# Tuning a minibinder against a PAS domain-containing protein

The target is a PAS domain-containing protein from Thalassobaculum sp., or possibly one domain of it.

Target sequence: MLDSERWRISIRPLHDGVPAFPGFESIVDLWNRKRGGRLLPSRRDFELWDLGHWAGHVNFSIRTDRGPRFSLYGSENARLFGKDLTGQFLCDHIVDDYRSEIVSFFEELSRQIAVGHISGQSVMLDRQWLSVETLVLPLGDDHLIANRFMHVINAAIGPWMGTPRGWLADPH

Starting binder: SEEKKLEEFQKRFERLRADYSGISKELTDEKNEAASKAASGSGGAEAAADAASYAKQIIKAHFWFIFEFFKILFEVFFN

Modelled complex:
Amino acid sequence: MLDSERWRISIRPLHDGVPAFPGFESIVDLWNRKRGGRLLPSRRDFELWDLGHWAGHVNFSIRTDRGPRFSLYGSENARLFGKDLTGQFLCDHIVDDYRSEIVSFFEELSRQIAVGHISGQSVMLDRQWLSVETLVLPLGDDHLIANRFMHVINAAIGPWMGTPRGWLADPH
Amino acid sequence: SEEKKLEEFQKRFERLRADYSGISKELTDEKNEAASKAASGSGGAEAAADAASYAKQIIKAHFWFIFEFFKILFEVFFN
């Protein structure tokens, strides 16, 4: 389990109910509506207009044995982190010390069928001055196996202050 | 000022264009993968339905992009 002064990790299996994370209410509500009565929504259930103000703050990825590979990297995330990582593996861009922890995190999300939340100081190469809050929602092409992820990122310049930032949560 | 409005429009339009381009490319790649599975006999009718669904989403995304462009234009210059 990842637990450090720099990071806080939460993994919430869906069998315990749909979790609530402050600042992500609208995207969690969307995700939950899209899955309907099925265990998971698919990537196909999300259209461009569904994302609204989240559109540039969302990445989509495909689960691989090397961790997630981005199929879409949101434009605001690309601007803030300095590069469009579409087509690239997340873990190739993580500082070495945290790579195994991040791989394990995504494997647990898939194994447990869980929503993940990471908050703290960024461990991305050449962007450690960002504070980051990331919600990871599982997706399944067959609505059962979590073979893709929807990454929703709220990041800002500056040190992690120990609480979620709400600048994307309330004002449009 | 008009310079500030143009700057705001350019920033919002560039974000919209980048997001549309990324999603359009992703949907095209997914459509082509599904179409390839249908043509090879893998996945059968489900793969064909996926390809058709992605094709519809590509068209919808294009019209939505046009709508958002005009929405931004109106909000920046007429508000």

All structures and binding effects described here are predicted by computation; none has been measured.

## Round 1

Is Glu30 to Asp, in the binder's first helix, tolerated without loss of affinity?

Result: No, predicted affinity is lost. Glu30 forms a salt bridge with the target's Arg148, while the Asp variant cannot be placed reliably on the target. Asp keeps the charge but is one carbon shorter, suggesting that reach matters here. The starting design remains the parent, the best design so far, on which new mutations are made.

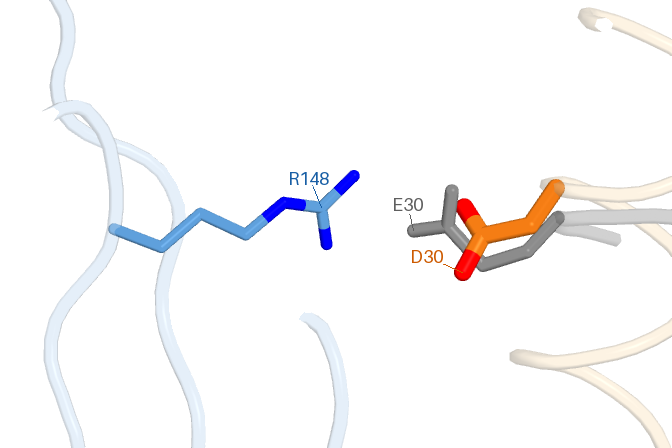
Glu30 to Asp near the target's Arg148, with the old side chain gray, the new one orange and the target residue blue. Dashes in these pictures mark polar contacts in a single prediction; some don't hold up in repeat predictions, and the text doesn't count them.

## Round 2

Does Gln57 to Arg, in the second helix, render the binder less effective?

Result: No, it is predicted to bind about equally well. Gln57 hydrogen-bonds to the backbone of the target's Arg44 and rests against Glu47. Arg forms a salt bridge with Glu47, but the binder's Lys60 loses its own, and the new positive charge lies close to the target's Arg43 and Arg44. These effects may cancel. Gln57 stays.

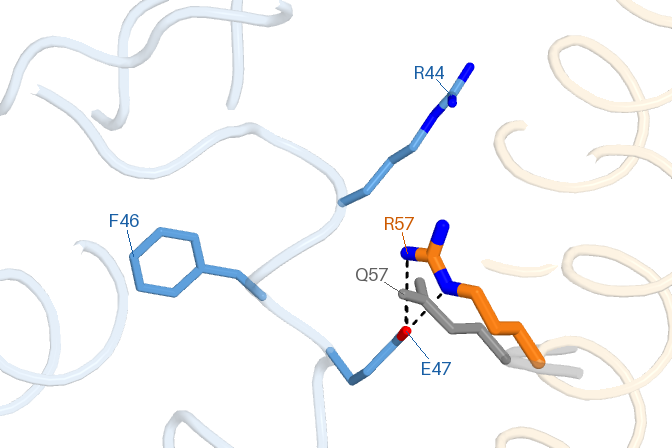
Gln57 to Arg beside the target's Arg44, Phe46 and Glu47.

## Round 3

Is the first-helix variant Glu26 to Leu worth synthesizing for tighter binding?

Result: Yes, likely so, as computed binding improves. Glu26 makes a salt bridge with the target's Arg43 and a hydrogen bond to Ser71. Leu gives up both but still lies against those residues and Leu72, and the binder's Glu30 now pairs with Arg43. The gain may come from removing a charge from a snug site while a neighbor takes over its salt bridge. Leu26 joins the parent.

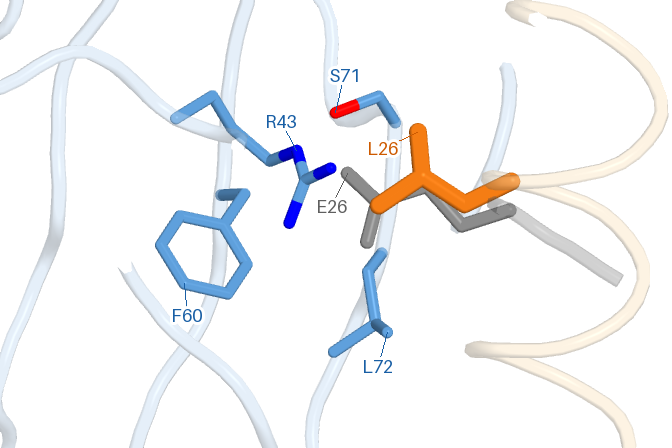
Glu26 to Leu among the target's Arg43, Phe60, Ser71 and Leu72.

## Round 4

Can the binder take Glu30 to Trp without losing affinity?

Result: No, predicted affinity falls sharply. In this parent, Glu30 bridges to both Arg43 and Arg148 of the target. Bulky, uncharged Trp cannot supply either salt bridge, which may be why no convincing complex emerges. Glu30 is retained.

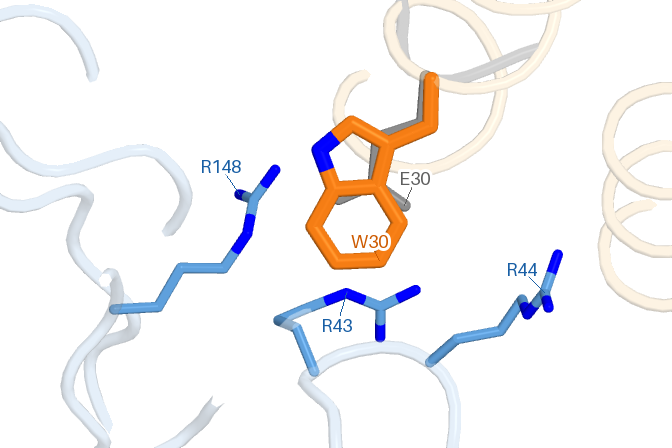
Glu30 to Trp, overlaid on the parent's pose, near the target's Arg43, Arg44 and Arg148.

## Round 5

Does Asp19 to Asn, in the first helix, make the binder less effective?

Result: Yes, it is predicted to be far less effective. Asp19 hydrogen-bonds to the backbone and side chain of the target's Ser75. Neutral Asn might accept those bonds less well, but the variant's placement is too uncertain to show why so small a change costs so much. The parent keeps Asp19.

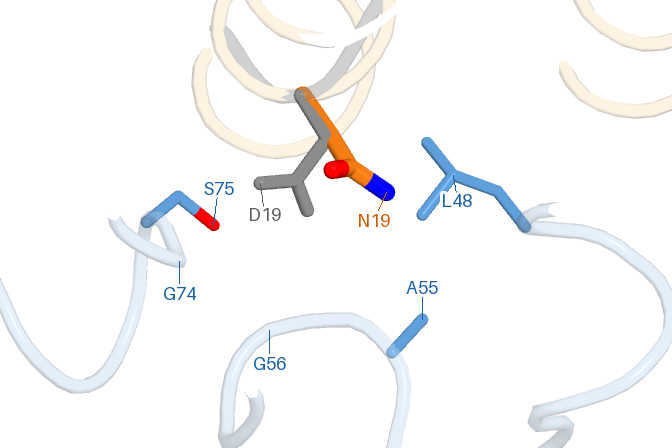
Asp19 to Asn, overlaid on the parent's pose, near the target's Ala55, Gly74 and Ser75.

## Round 6

If the goal is tighter binding, is Ile23 to Trp in the first helix worth making?

Result: Yes, modelled binding improves greatly. Ile23 touches the target's Leu48 and Leu72. Trp keeps both and also reaches Phe46, Glu47, Leu51 and Phe60. Its broad ring appears to fill a largely hydrophobic pocket that Ile only partly occupies. Trp23 is carried forward.

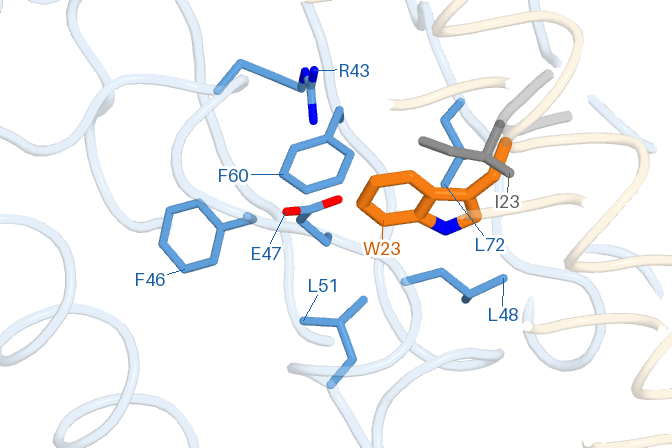
Ile23 to Trp among the target's Phe46, Glu47, Leu48, Leu51, Phe60 and Leu72.

## Round 7

Are Arg15 to Lys, Trp23 to Pro and Trp64 to Gln tolerated together?

Result: No, the computed loss of affinity is large. In the parent's first helix, Arg15 pairs with the target's Glu76 and Trp23 fills the pocket; in the second, Trp64 lies against the target's Leu48 and Trp49. The variant has no dependable bound arrangement. Removing both aromatic side chains and putting proline in a helix are plausible causes, though no single mutation can be blamed. None is kept.

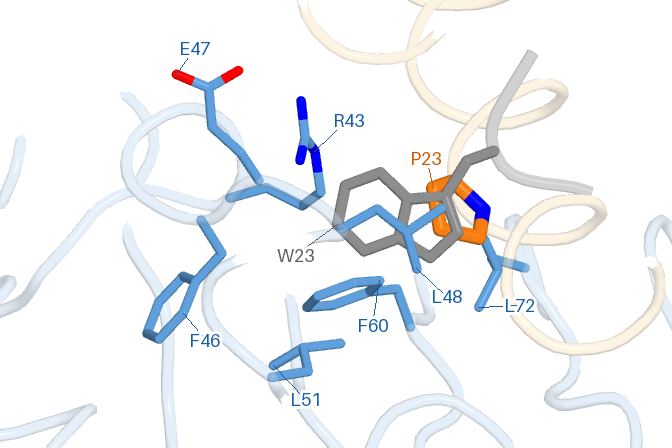
Trp23 to Pro, overlaid on the parent's pose, with the target's Phe46, Leu48, Leu51, Phe60 and Leu72.

## Round 8

Does Ala49 to Glu, in the second helix, weaken the binder's hold on the target?

Result: No, predicted binding is about the same. Neither Ala nor Glu makes a lasting contact with the target here, so the added charge seems to have nothing to act on. The parent is unchanged.

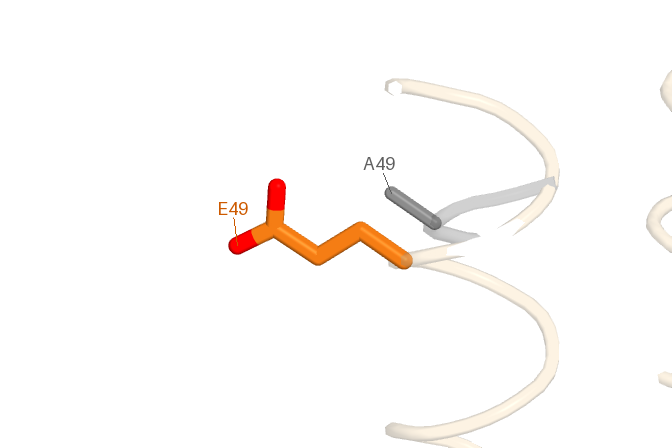
Ala49 to Glu on the binder, with no target residue close enough to draw.

## Round 9

Is Phe78 to Leu, near the end of the second helix, worth synthesizing to gain affinity?

Result: Probably not; computed binding looks unchanged. Neither side chain steadily touches the target, which likely explains why trading the ring for a smaller hydrophobic group matters little. Phe78 stays.

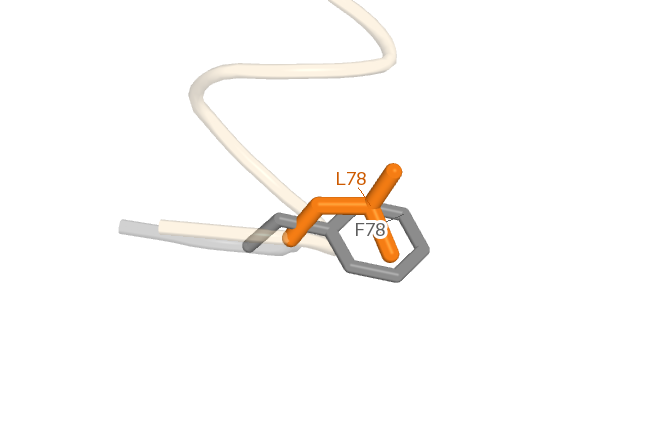
Phe78 to Leu on the binder, with no target residue near enough to show.

## Round 10

Is Asp19 to Asn tolerated in the current parent, which carries Trp23?

Result: Yes, with predicted affinity essentially unchanged. Asn loses Asp's hydrogen bond to the backbone of the target's Ser75, but keeps the one to its side chain and touches Ala55. The same mutation is very costly in Round 5, so Trp23 may anchor the binder well enough to absorb it. With nothing gained, Asp19 remains.

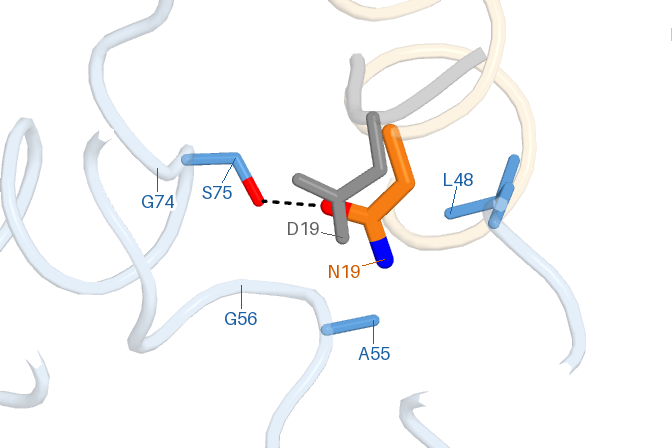
Asp19 to Asn beside the target's Ala55, Gly74 and Ser75.

## Round 11

Does Trp23 to Lys render the binder less effective?

Result: Yes, it is expected to bind far worse. The ring that meets the target's Phe46, Leu48, Leu51, Phe60 and Leu72 is gone, and the variant finds no well-defined position. A slender, charged side chain is probably a poor match for this oily pocket. Trp23 is retained.

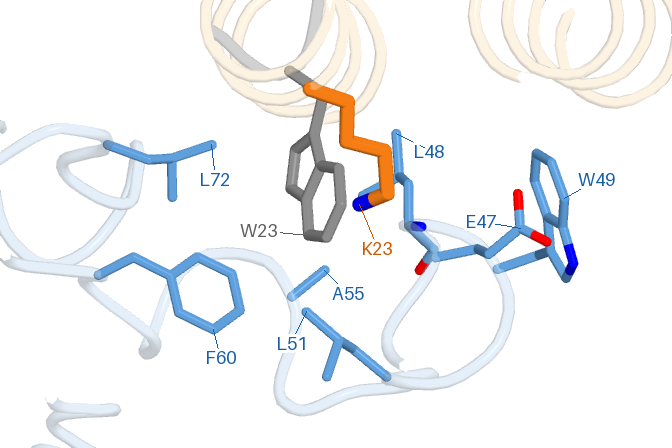
Trp23 to Lys, overlaid on the parent's pose, with the target's Leu48, Leu51, Phe60 and Leu72.

## Round 12

Is a variant combining Ala18 to Leu, Leu26 to Asn and Lys60 to Met worth making for tighter binding?

Result: Probably not; modelled binding is much the same. In the first helix, Leu18 rests on the target's Ser75, which Ala only grazes. Asn26 still meets the target's Leu72 and hydrogen-bonds to Arg43 and the Ser71 backbone. In the second helix, Met60 stays against the target's Trp49 but gives up the salt bridge to Glu47.

Elsewhere, the binder's Trp23 and Gln57 gain contacts with the target's Arg43 and Arg44, respectively, while Asp19 loses its bond to the target's Ser75 backbone and Glu30 its bridge to Arg43. Gains and losses may offset one another. The parent stands.

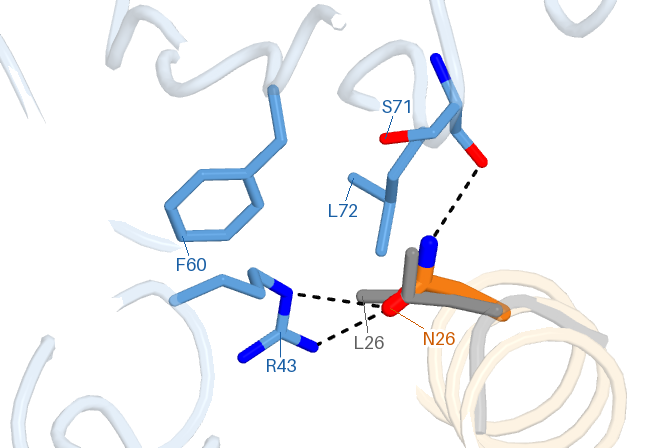
Leu26 to Asn among the target's Arg43, Phe60, Ser71 and Leu72.

## Round 13

Is Ala61 to Asn, in the second helix, tolerated without loss of affinity?

Result: Yes, predicted affinity holds about level. Ala61 just brushes the target's Trp49, and Asn only skims Leu48 and Trp49, suggesting a position at the rim of the interface. The binder's Gln57 gains a hydrogen bond to the target's Arg44 backbone, with no evident benefit. Ala61 stays.

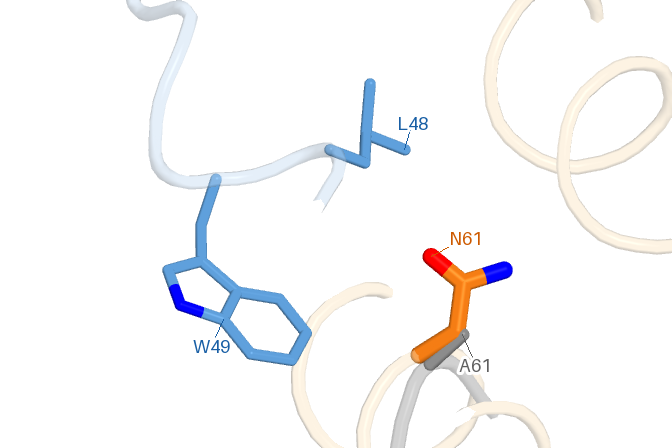
Ala61 to Asn near the target's Leu48 and Trp49.

## Round 14

Do Asp19 to Tyr, Trp23 to Gln and Glu33 to Arg, all in the first helix, make the binder less effective?

Result: Yes, computed binding is far worse. The mutations replace the hydrogen-bonding partner of the target's Ser75, take the ring out of the pocket, and reverse a charge that lies just within reach of the target's Arg148. No trustworthy complex is obtained. Losing Trp23 may be enough, judging by Round 11, but the effects are not separated here. All are discarded.

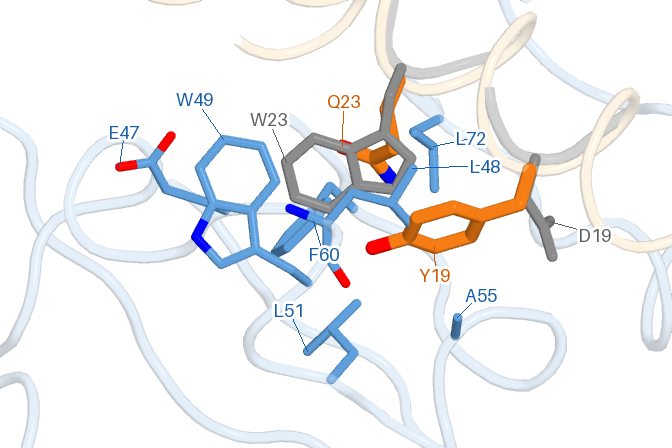
Trp23 to Gln and Asp19 to Tyr, overlaid on the parent's pose, with the target's Leu48, Leu51, Ala55, Phe60 and Leu72.

## Round 15

Is the Glu30 to Arg variant worth synthesizing for tighter binding?

Result: No, it is predicted to bind much worse. Glu30 pairs with the target's Arg43 and Arg148, whereas Arg would face them with a like charge. Repulsion is a reasonable inference, although the variant cannot be positioned with any certainty. The parent keeps Glu30.

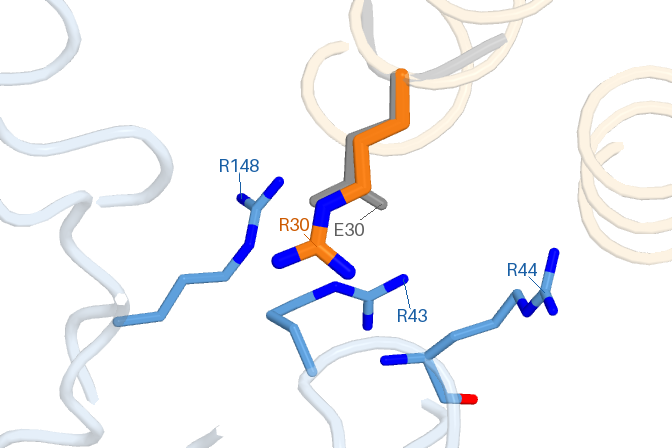
Glu30 to Arg, overlaid on the parent's pose, near the target's Arg43, Arg44 and Arg148.

## Round 16

Are Arg15 to Ala, Asp50 to Trp and Lys60 to Ile tolerated together without loss of affinity?

Result: Yes, and predicted affinity even improves. In the first helix, Ala15 gives up the salt bridge to the target's Glu76, and its backbone hydrogen-bonds to Ser75. In the second, Trp50 lies against the target's Arg44 in place of Asp's salt bridge. Ile60 keeps contact with the target's Trp49 and rests against Glu47, whose charge is now met by the binder's Lys56.

The binder's Asp19 also settles against the target's Ser75 and Gln57 hydrogen-bonds to its Arg43, while the binder's Tyr54 loses touch with Arg44. Close packing may be worth more than these salt bridges, but no single mutation can take the credit. All three are kept.

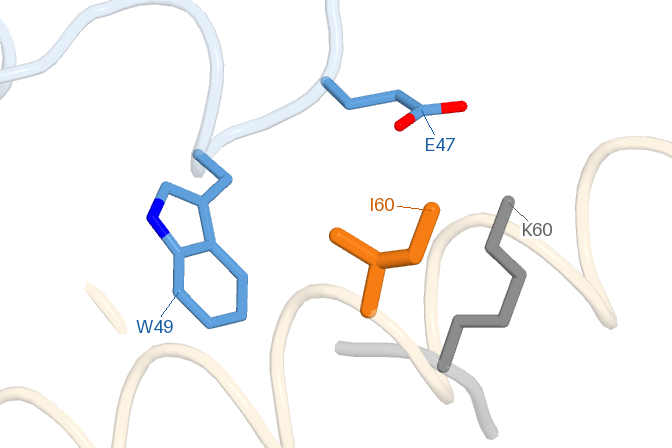
Lys60 to Ile beside the target's Glu47 and Trp49.

## The final design

The best design overall comes from Round 16 and is predicted to bind far better than the start, with a confidently modelled interface. It carries Arg15 to Ala, Ile23 to Trp, Glu26 to Leu, Asp50 to Trp and Lys60 to Ile.

Final binder: SEEKKLEEFQKRFEALRADYSGWSKLLTDEKNEAASKAASGSGGAEAAAWAASYAKQIIIAHFWFIFEFFKILFEVFFN

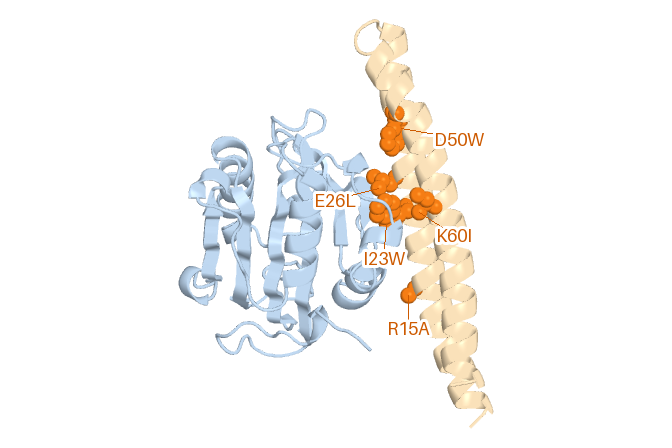
The final complex, with the target pale blue, the binder pale orange and the side chains that differ from the start as orange spheres.

## What this target wants from a binder

Above all, the predictions favor a large aromatic side chain at binder position 23, where Trp occupies the target pocket lined by Phe46, Leu48, Leu51, Phe60 and Leu72. Along the same helix they favor Leu over Glu at 26, where uncharged Asn also passes in combination, and Glu at 30, facing the target's Arg43 and Arg148. Position 19 suits a hydrogen-bonding partner for the target's Ser75, with Asp safer than Asn.

On the second helix, the favored design sets Trp50 against the target's Arg44, Ile60 and Trp64 around its Trp49, and polar Lys56 and Gln57 beside its Glu47, though their separate contributions are unresolved.

The predictions argue against shortening, enlarging or reversing the charge of the binder's Glu30, and against a polar residue or proline in place of Trp23. The mutations tried at binder positions 49, 61 and 78, which have little or no contact with the target, bring no expected gain.